Client: This site combines exposed strands, nonpolar side chains and a helix rich in charged residues. How does a binder cover the greasy parts while satisfying the polar groups around them? The target is a DUF6894 domain-containing protein from Devosia.

Target sequence: MPTYYFNVRQVNGTTTNETYAAEFADDEAARQEAGVAIAEMGRDTASLVGAMEFEVVVTTMNGHEIARRWARFVADDYR

Starting nanobody: QVQLVESGGGLVQAGGSLKVSCAASGRAVSDLIVAWFRQAPGKEREFVSGIGRLGFKDYADSVKGRFTISRDNTKNTVSLQMDSLKPEDTAVYYCAATLDRSIDFAKLGDYDYWGQGTQVTVSS

Computed backbone of the complex, before any changes:
Amino acid sequence: MPTYYFNVRQVNGTTTNETYAAEFADDEAARQEAGVAIAEMGRDTASLVGAMEFEVVVTTMNGHEIARRWARFVADDYR
Amino acid sequence: QVQLVESGGGLVQAGGSLKVSCAASGRAVSDLIVAWFRQAPGKEREFVSGIGRLGFKDYADSVKGRFTISRDNTKNTVSLQMDSLKPEDTAVYYCAATLDRSIDFAKLGDYDYWGQGTQVTVSS
């Protein structure tokens, strides 16, 4: 199964990056995983107040970018 | 210096559910990339699921849709909820972690800290 690289970025004042390698059957499976990941990361931050921005970029072993997913989540509590 | 302790293993019937937990000490679990691996008798240790510090999650194809990894920063734990268990899921489950910023989730050598394992047995 081909290897894909997921560059995961979070911005909330400072930028943090992580890169993960994982194997998927094909490009479409890897693209779908990036979409799932963005949704799950948003769900995981649902109880946090403030603005969060996440980005997942998927590249092949040859360095070709095949997907980019990003989302901005904003939650305001008036406490 | 990070220490990892697994708990929650046991015997369960096929189709059942079980939750294993990995308690971290020495560092906040939010600073770690954490993964679950498993090893059945006579087999190599294999990747089950991982969670990055930013919440990126990955699953082995064989468990996708049945297992859910989660992190609890208050309890300083990473847990694996295992549903629809099959006899093929029988193994010792190991928690692994690293402080690195980039890893291959499935690569054993990318993890610096390991727990002692907890046995999960699924009877037919």
């Amino acid at each position: 199964m081909p290897t894909y690289y997921f560059n995961v970025r979070q911005v909330n004042g400072t930028t943090t990056n992580e890169t993960y390698a994982a194997e998927f059957a094909d490009d479409e499976a890897a693209r779908q995983e990036a979409g799932v990941a963005i949704a799950e990361m948003g769900r995981d931050t649902a109880s946090l107040v403030g603005a969060m921005e996440f980005e997942v970029v998927v590249t092949t072993m040859n360095g070709h970018e095949i997907a980019r997913r990003w989302a901005r989540f904003v939650a305001d509590d008036y406490r | 210096q990070v220490q990892l302790v697994e708990s929650g293993g046991g015997l369960v019937q096929a189709g059942g559910s079980l939750k294993v937990s990995c308690a971290a000490s020495g560092r906040a679990v939010s600073d770690l990339i954490v993964a679950w691996f498993r090893q059945a008798p006579g087999k190599e240790r294999e990747f089950v699921s991982g969670i990055g510090r930013l919440g990126f999650k990955d699953y082995a194809d064989s468990v996708k849709g049945r297992f859910t990894i989660s992190r609890d920063n208050t309890k300083n734990t990473v847990s694996l909820q295992m549903d629809s268990l099959k006899p093929e899921d029988t193994a010792v489950y190991y928690c692994a972690a690293t402080l690195d910023r980039s890893i291959d989730f499935a690569k054993l050598g990318d993890y610096d800290y390991w727990g002692q394992g907890t046995q999960v047995t699924v009877s037919s």

Consultant: Every structure and binding outcome here is a computed prediction, not an assay result. Each variant is compared with the baseline, the best design so far, and only improvements carry forward. Substitutions are always in the binder, and numbering runs sequentially along each chain, without an antibody scheme.

Client: G52 in CDR2 grazes target E18 and Y20. Is G52→N enhancing, neutral or detrimental for affinity?

Consultant: Strongly detrimental, by prediction. No reliable bound arrangement emerges, perhaps because there is little room for a side chain.

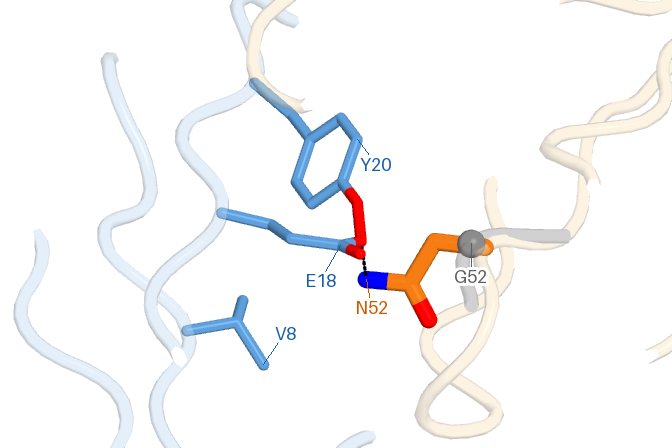
G52→N near target V8, E18 and Y20, with the old residue gray, the new orange and the target blue. In every panel, a dashed line is a polar contact in that particular model; the text follows the consensus of the predictions, so the two can differ.

Client: Is G52→L, at that same glycine, worse at binding than the baseline?

Consultant: Yes, it is predicted to be worse, again without a convincing pose. A nonpolar replacement also suffers, suggesting that glycine's smallness or backbone flexibility matters.

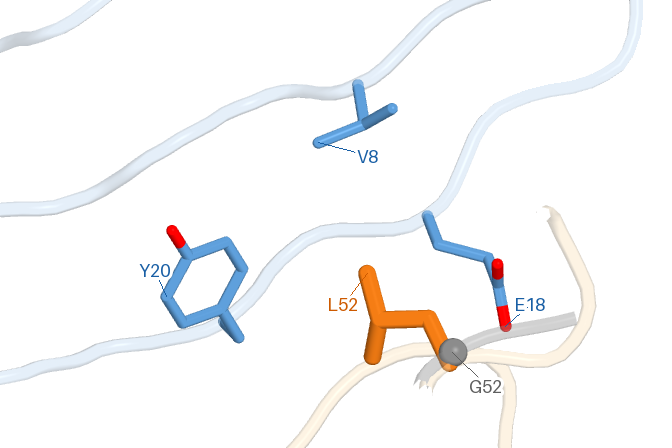
G52→L near target V8, E18 and Y20.

Client: F105 in CDR3 rests against target Y20. How does F105→K look?

Consultant: Poor; modelled binding deteriorates, and the docking becomes uncertain. A flexible, charged lysine probably cannot replace the packing between aromatic rings.

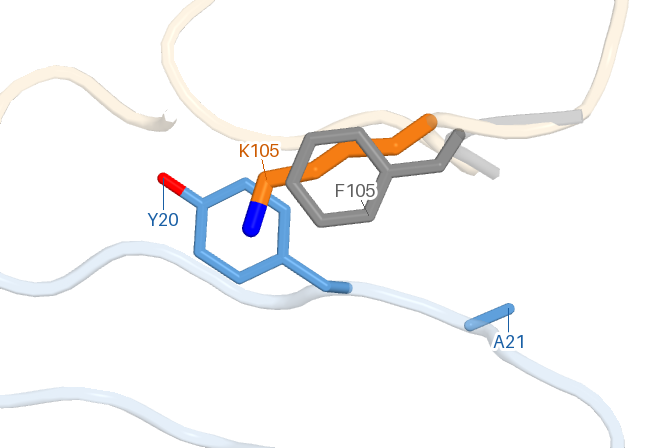
F105→K laid onto the baseline pose, with target Y20 and A21.

Client: Say we put F105→W against that tyrosine instead. Gain, loss or no real change?

Consultant: A predicted gain, so W105 enters the baseline. It keeps the Y20 contact and adds a backbone hydrogen bond with target A21. Binder I33 also reaches target E18, while binder S102 eases off target T19. The larger ring may seat the loop better along the strand.

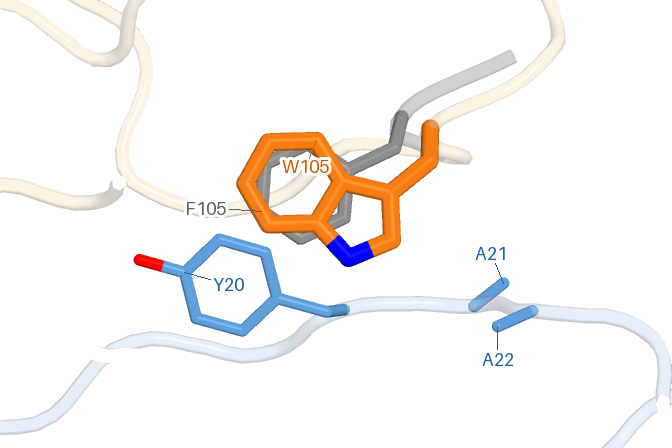
F105→W with target Y20, A21 and A22.

Client: K57 in CDR2 forms a salt bridge with target D44. How would you classify K57→Y?

Consultant: Detrimental to computed affinity. Tyrosine lies against target E40 and hydrogen-bonds to target R43, but gives up the bridge, and binder I33 leaves target E18. Although binder R71 now pairs with D44, positive charge at position 57 itself seems valuable.

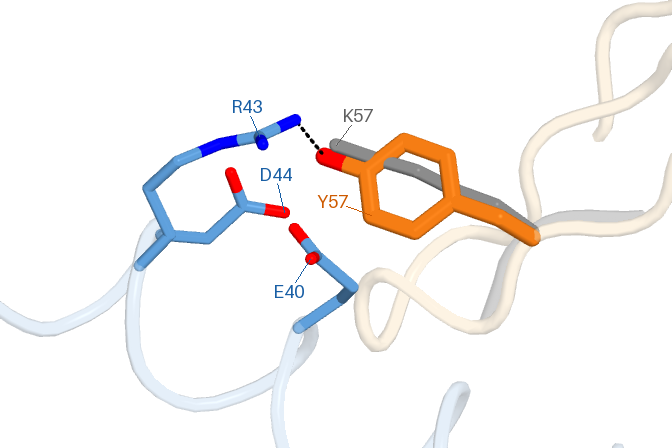
K57→Y with target E40, R43 and D44.

Client: I33 in CDR1 contacts target E18 and Y20. Is the I33→T variant worse?

Consultant: No, it is predicted to be equivalent. Threonine only brushes Y20, so isoleucine's packing appears to contribute little.

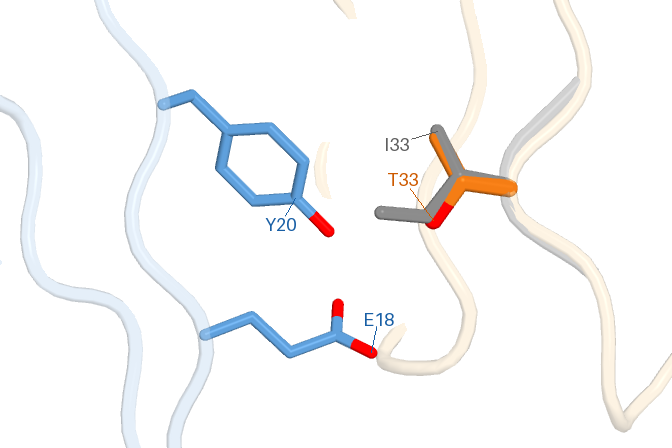
I33→T with target E18 and Y20.

Client: R53 in CDR2 meets target E18 through packing, a salt bridge and a backbone hydrogen bond. How does R53→Y look?

Consultant: Unremarkable, with expected binding about unchanged. The packing and backbone bond persist; binder F56 gains target V56, while binder I33 loses E18. The salt bridge seems dispensable.

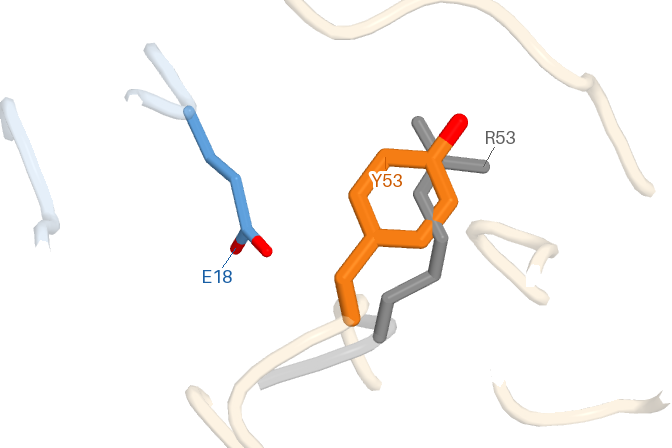
R53→Y with target E18.

Client: I103 in CDR3 pairs its backbone with target T19 and A21 and leans on Y20 between them. Would I103→F bring gain, loss or no real change?

Consultant: A large predicted loss. The A21 and Y20 contacts survive, but the T19 bond goes. Binder I33 also leaves Y20, and binder D61 meets target M1, suggesting that the bulky ring shifts the nanobody and disturbs strand pairing.

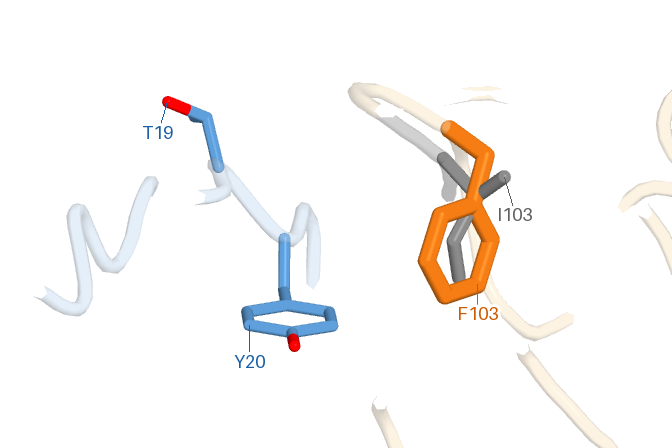
I103→F with target T19 and Y20.

Client: L54 in CDR2 nestles among target V8, R9, Q10 and T16. Is L54→H enhancing, neutral or detrimental?

Consultant: Severely detrimental in the model, leaving no dependable pose. A rigid, polar ring may fit badly in leucine's space.

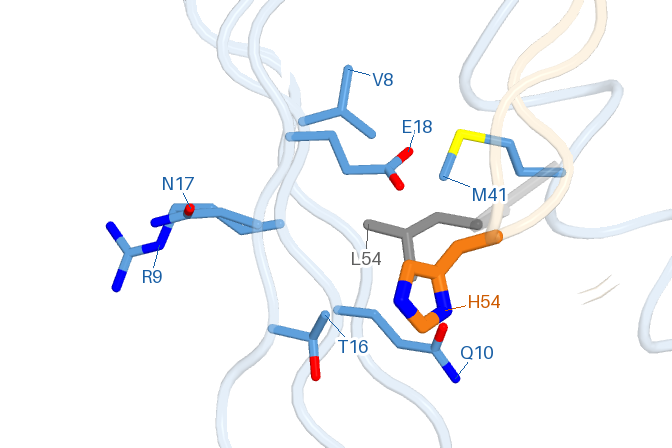
L54→H laid onto the baseline pose, with target residues including V8, R9, Q10 and T16.

Client: Back at G52, lightly touching target E18 and Y20, is G52→D worse than the baseline?

Consultant: Yes, predicted binding is far worse, with no settled placement. Aspartate probably adds repulsion from E18 to the crowding. Both polar replacements fare worse than leucine, perhaps because burying them strips away water.

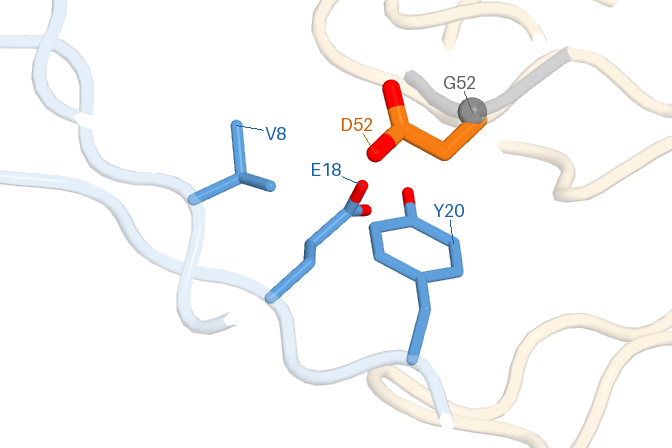
G52→D laid onto the baseline pose, with target V8, E18 and Y20.

Client: Y59 in CDR2 has no consistent target contact. How does Y59→E look?

Consultant: Unremarkable; computed binding holds about level. Glutamate finds no steady partner either, which probably explains the tolerance.

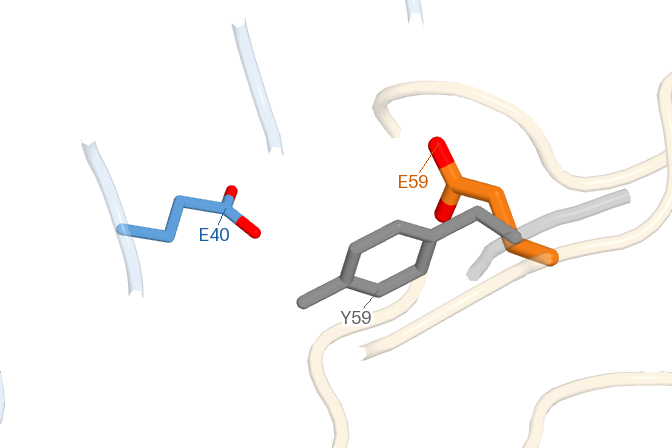
Y59→E with target E40.

Client: Say we introduce K57→R, where lysine bridges to target D44. Gain, loss or no real change?

Consultant: A modelled gain, and R57 joins W105 in the baseline. Arginine keeps the bridge and lies against target E40. Unlike tyrosine, it offers both charge and packing, apparently outweighing its closeness to the target's positive R43.

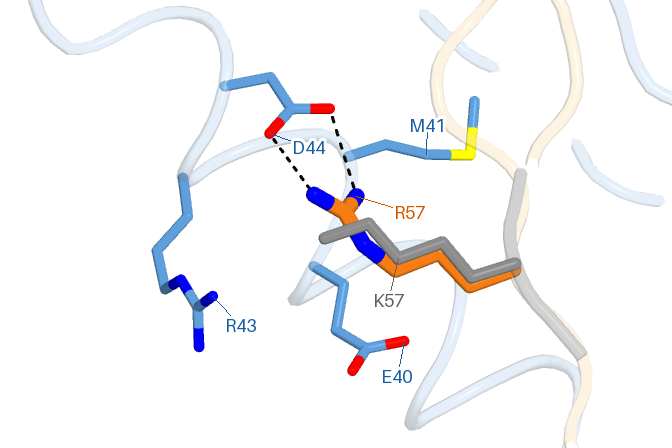
K57→R with target E40, M41, R43 and D44.

Client: On this baseline, I103 still bonds to target T19 and A21 and touches target Y20. How would you classify I103→F now?

Consultant: Again strongly detrimental to predicted affinity, this time without a trustworthy pose. Isoleucine's branched, strand-favoring shape may be what supports the backbone pairing.

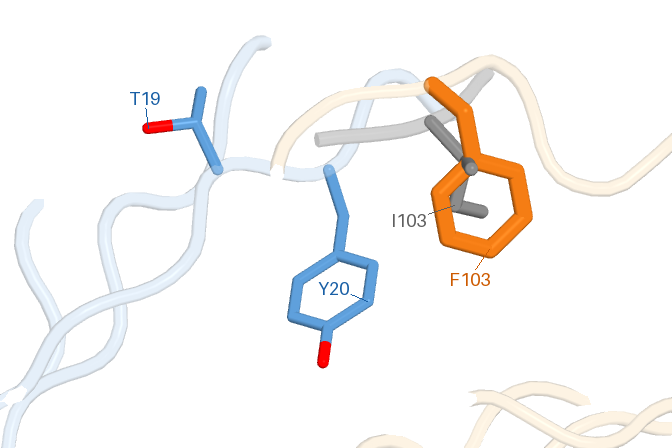
I103→F with target T19 and Y20.

Client: D58 in CDR2 sits near target E33, also negative. Is the D58→H variant worse at binding?

Consultant: No, it is predicted to be better, and H58 is kept. Histidine hydrogen-bonds to E33 and settles against target A22 and F24. Relieved repulsion and new contacts probably both help, though this variant cannot separate them.

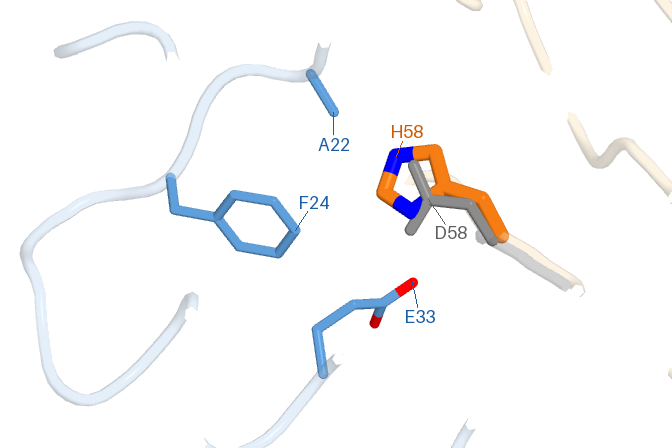
D58→H with target A22, F24 and E33.

Client: R53 retains its packing, salt bridge and backbone bond with target E18. How does R53→S look?

Consultant: Unremarkable, with modelled binding much the same. Serine keeps the backbone bond and adds a side-chain hydrogen bond to E18, which binder R101 now also touches. Arginine, tyrosine and serine all share that backbone bond, so it may matter more than charge.

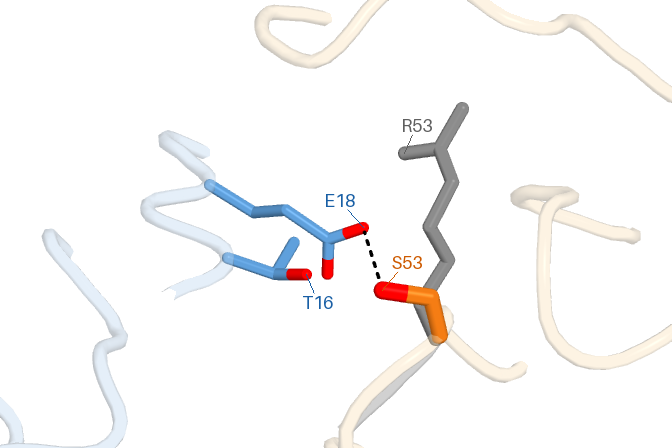
R53→S with target T16 and E18.

Client: L54 now rests on target V8, R9 and Q10. Say we make L54→A: gain, loss or no real change?

Consultant: No real change is expected. Alanine keeps only Q10, and binder R57 no longer sits close to target R43. Histidine's trouble therefore seems to be poor fit more than lost leucine packing.

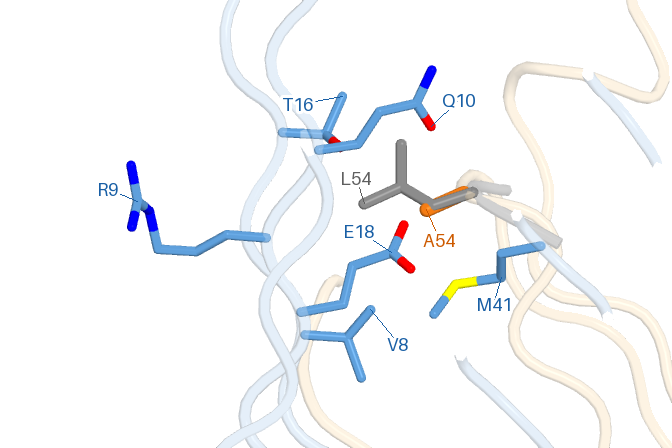
L54→A with target residues including V8, R9 and Q10.

Client: Y59 now skims target E40. Is Y59→F enhancing, neutral or detrimental?

Consultant: Neutral, by prediction. Phenylalanine makes the same glancing contact, so the hydroxyl appears unimportant.

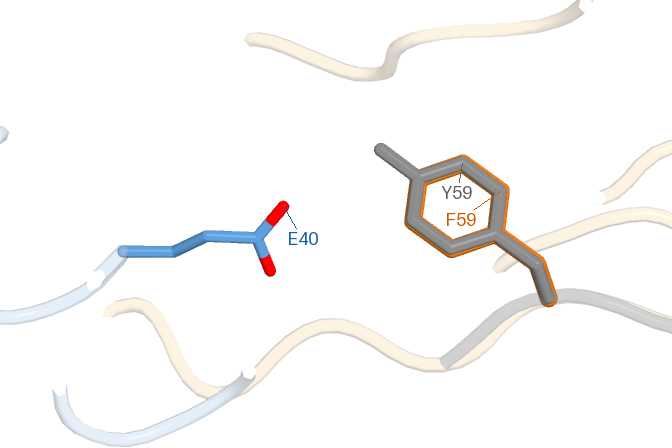
Y59→F with target E40.

Client: S102 in CDR3 just reaches target T19. Is S102→N worse than the baseline?

Consultant: No, computed binding is equivalent. Asparagine presses against T19 and hydrogen-bonds to its backbone and side chain. The contacts do not explain why no benefit follows.

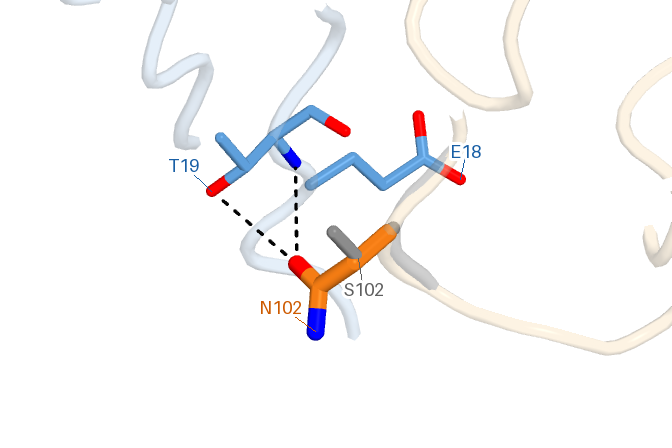
S102→N with target E18 and T19.

Client: Which design comes out best overall?

Consultant: The one carrying F105→W, K57→R and D58→H. It is predicted to bind far better than the start, with a confidently modelled interface.

Final sequence: QVQLVESGGGLVQAGGSLKVSCAASGRAVSDLIVAWFRQAPGKEREFVSGIGRLGFRHYADSVKGRFTISRDNTKNTVSLQMDSLKPEDTAVYYCAATLDRSIDWAKLGDYDYWGQGTQVTVSS

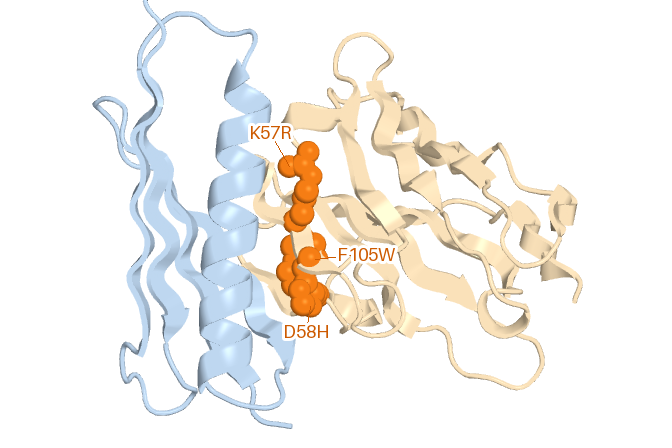
The final complex, target pale blue and binder pale orange, with binder R57, H58 and W105 side chains as orange spheres.

Client: What does this target want from a binder?

Consultant: The predictions favor a CDR3 that pairs its backbone with target T19 and A21 while covering target Y20, using branched isoleucine at binder position 103 and a large aromatic, tryptophan, at 105. In CDR2, they favor glycine at 52, a long positive side chain at 57 for target D44, and histidine at 58 for target A22, F24 and E33. Binder F56 lies among target F6, V8, Y20, A37, M41 and V56 and looks like a hydrophobic anchor, although no variant tests it.

Binder positions 33, 53, 59 and 102 tolerate the replacements tried, and 54 accepts leucine or alanine. The predictions argue against adding a side chain at 52, histidine at 54, losing the positive charge at 57, keeping an acid at 58, phenylalanine at 103 and lysine at 105.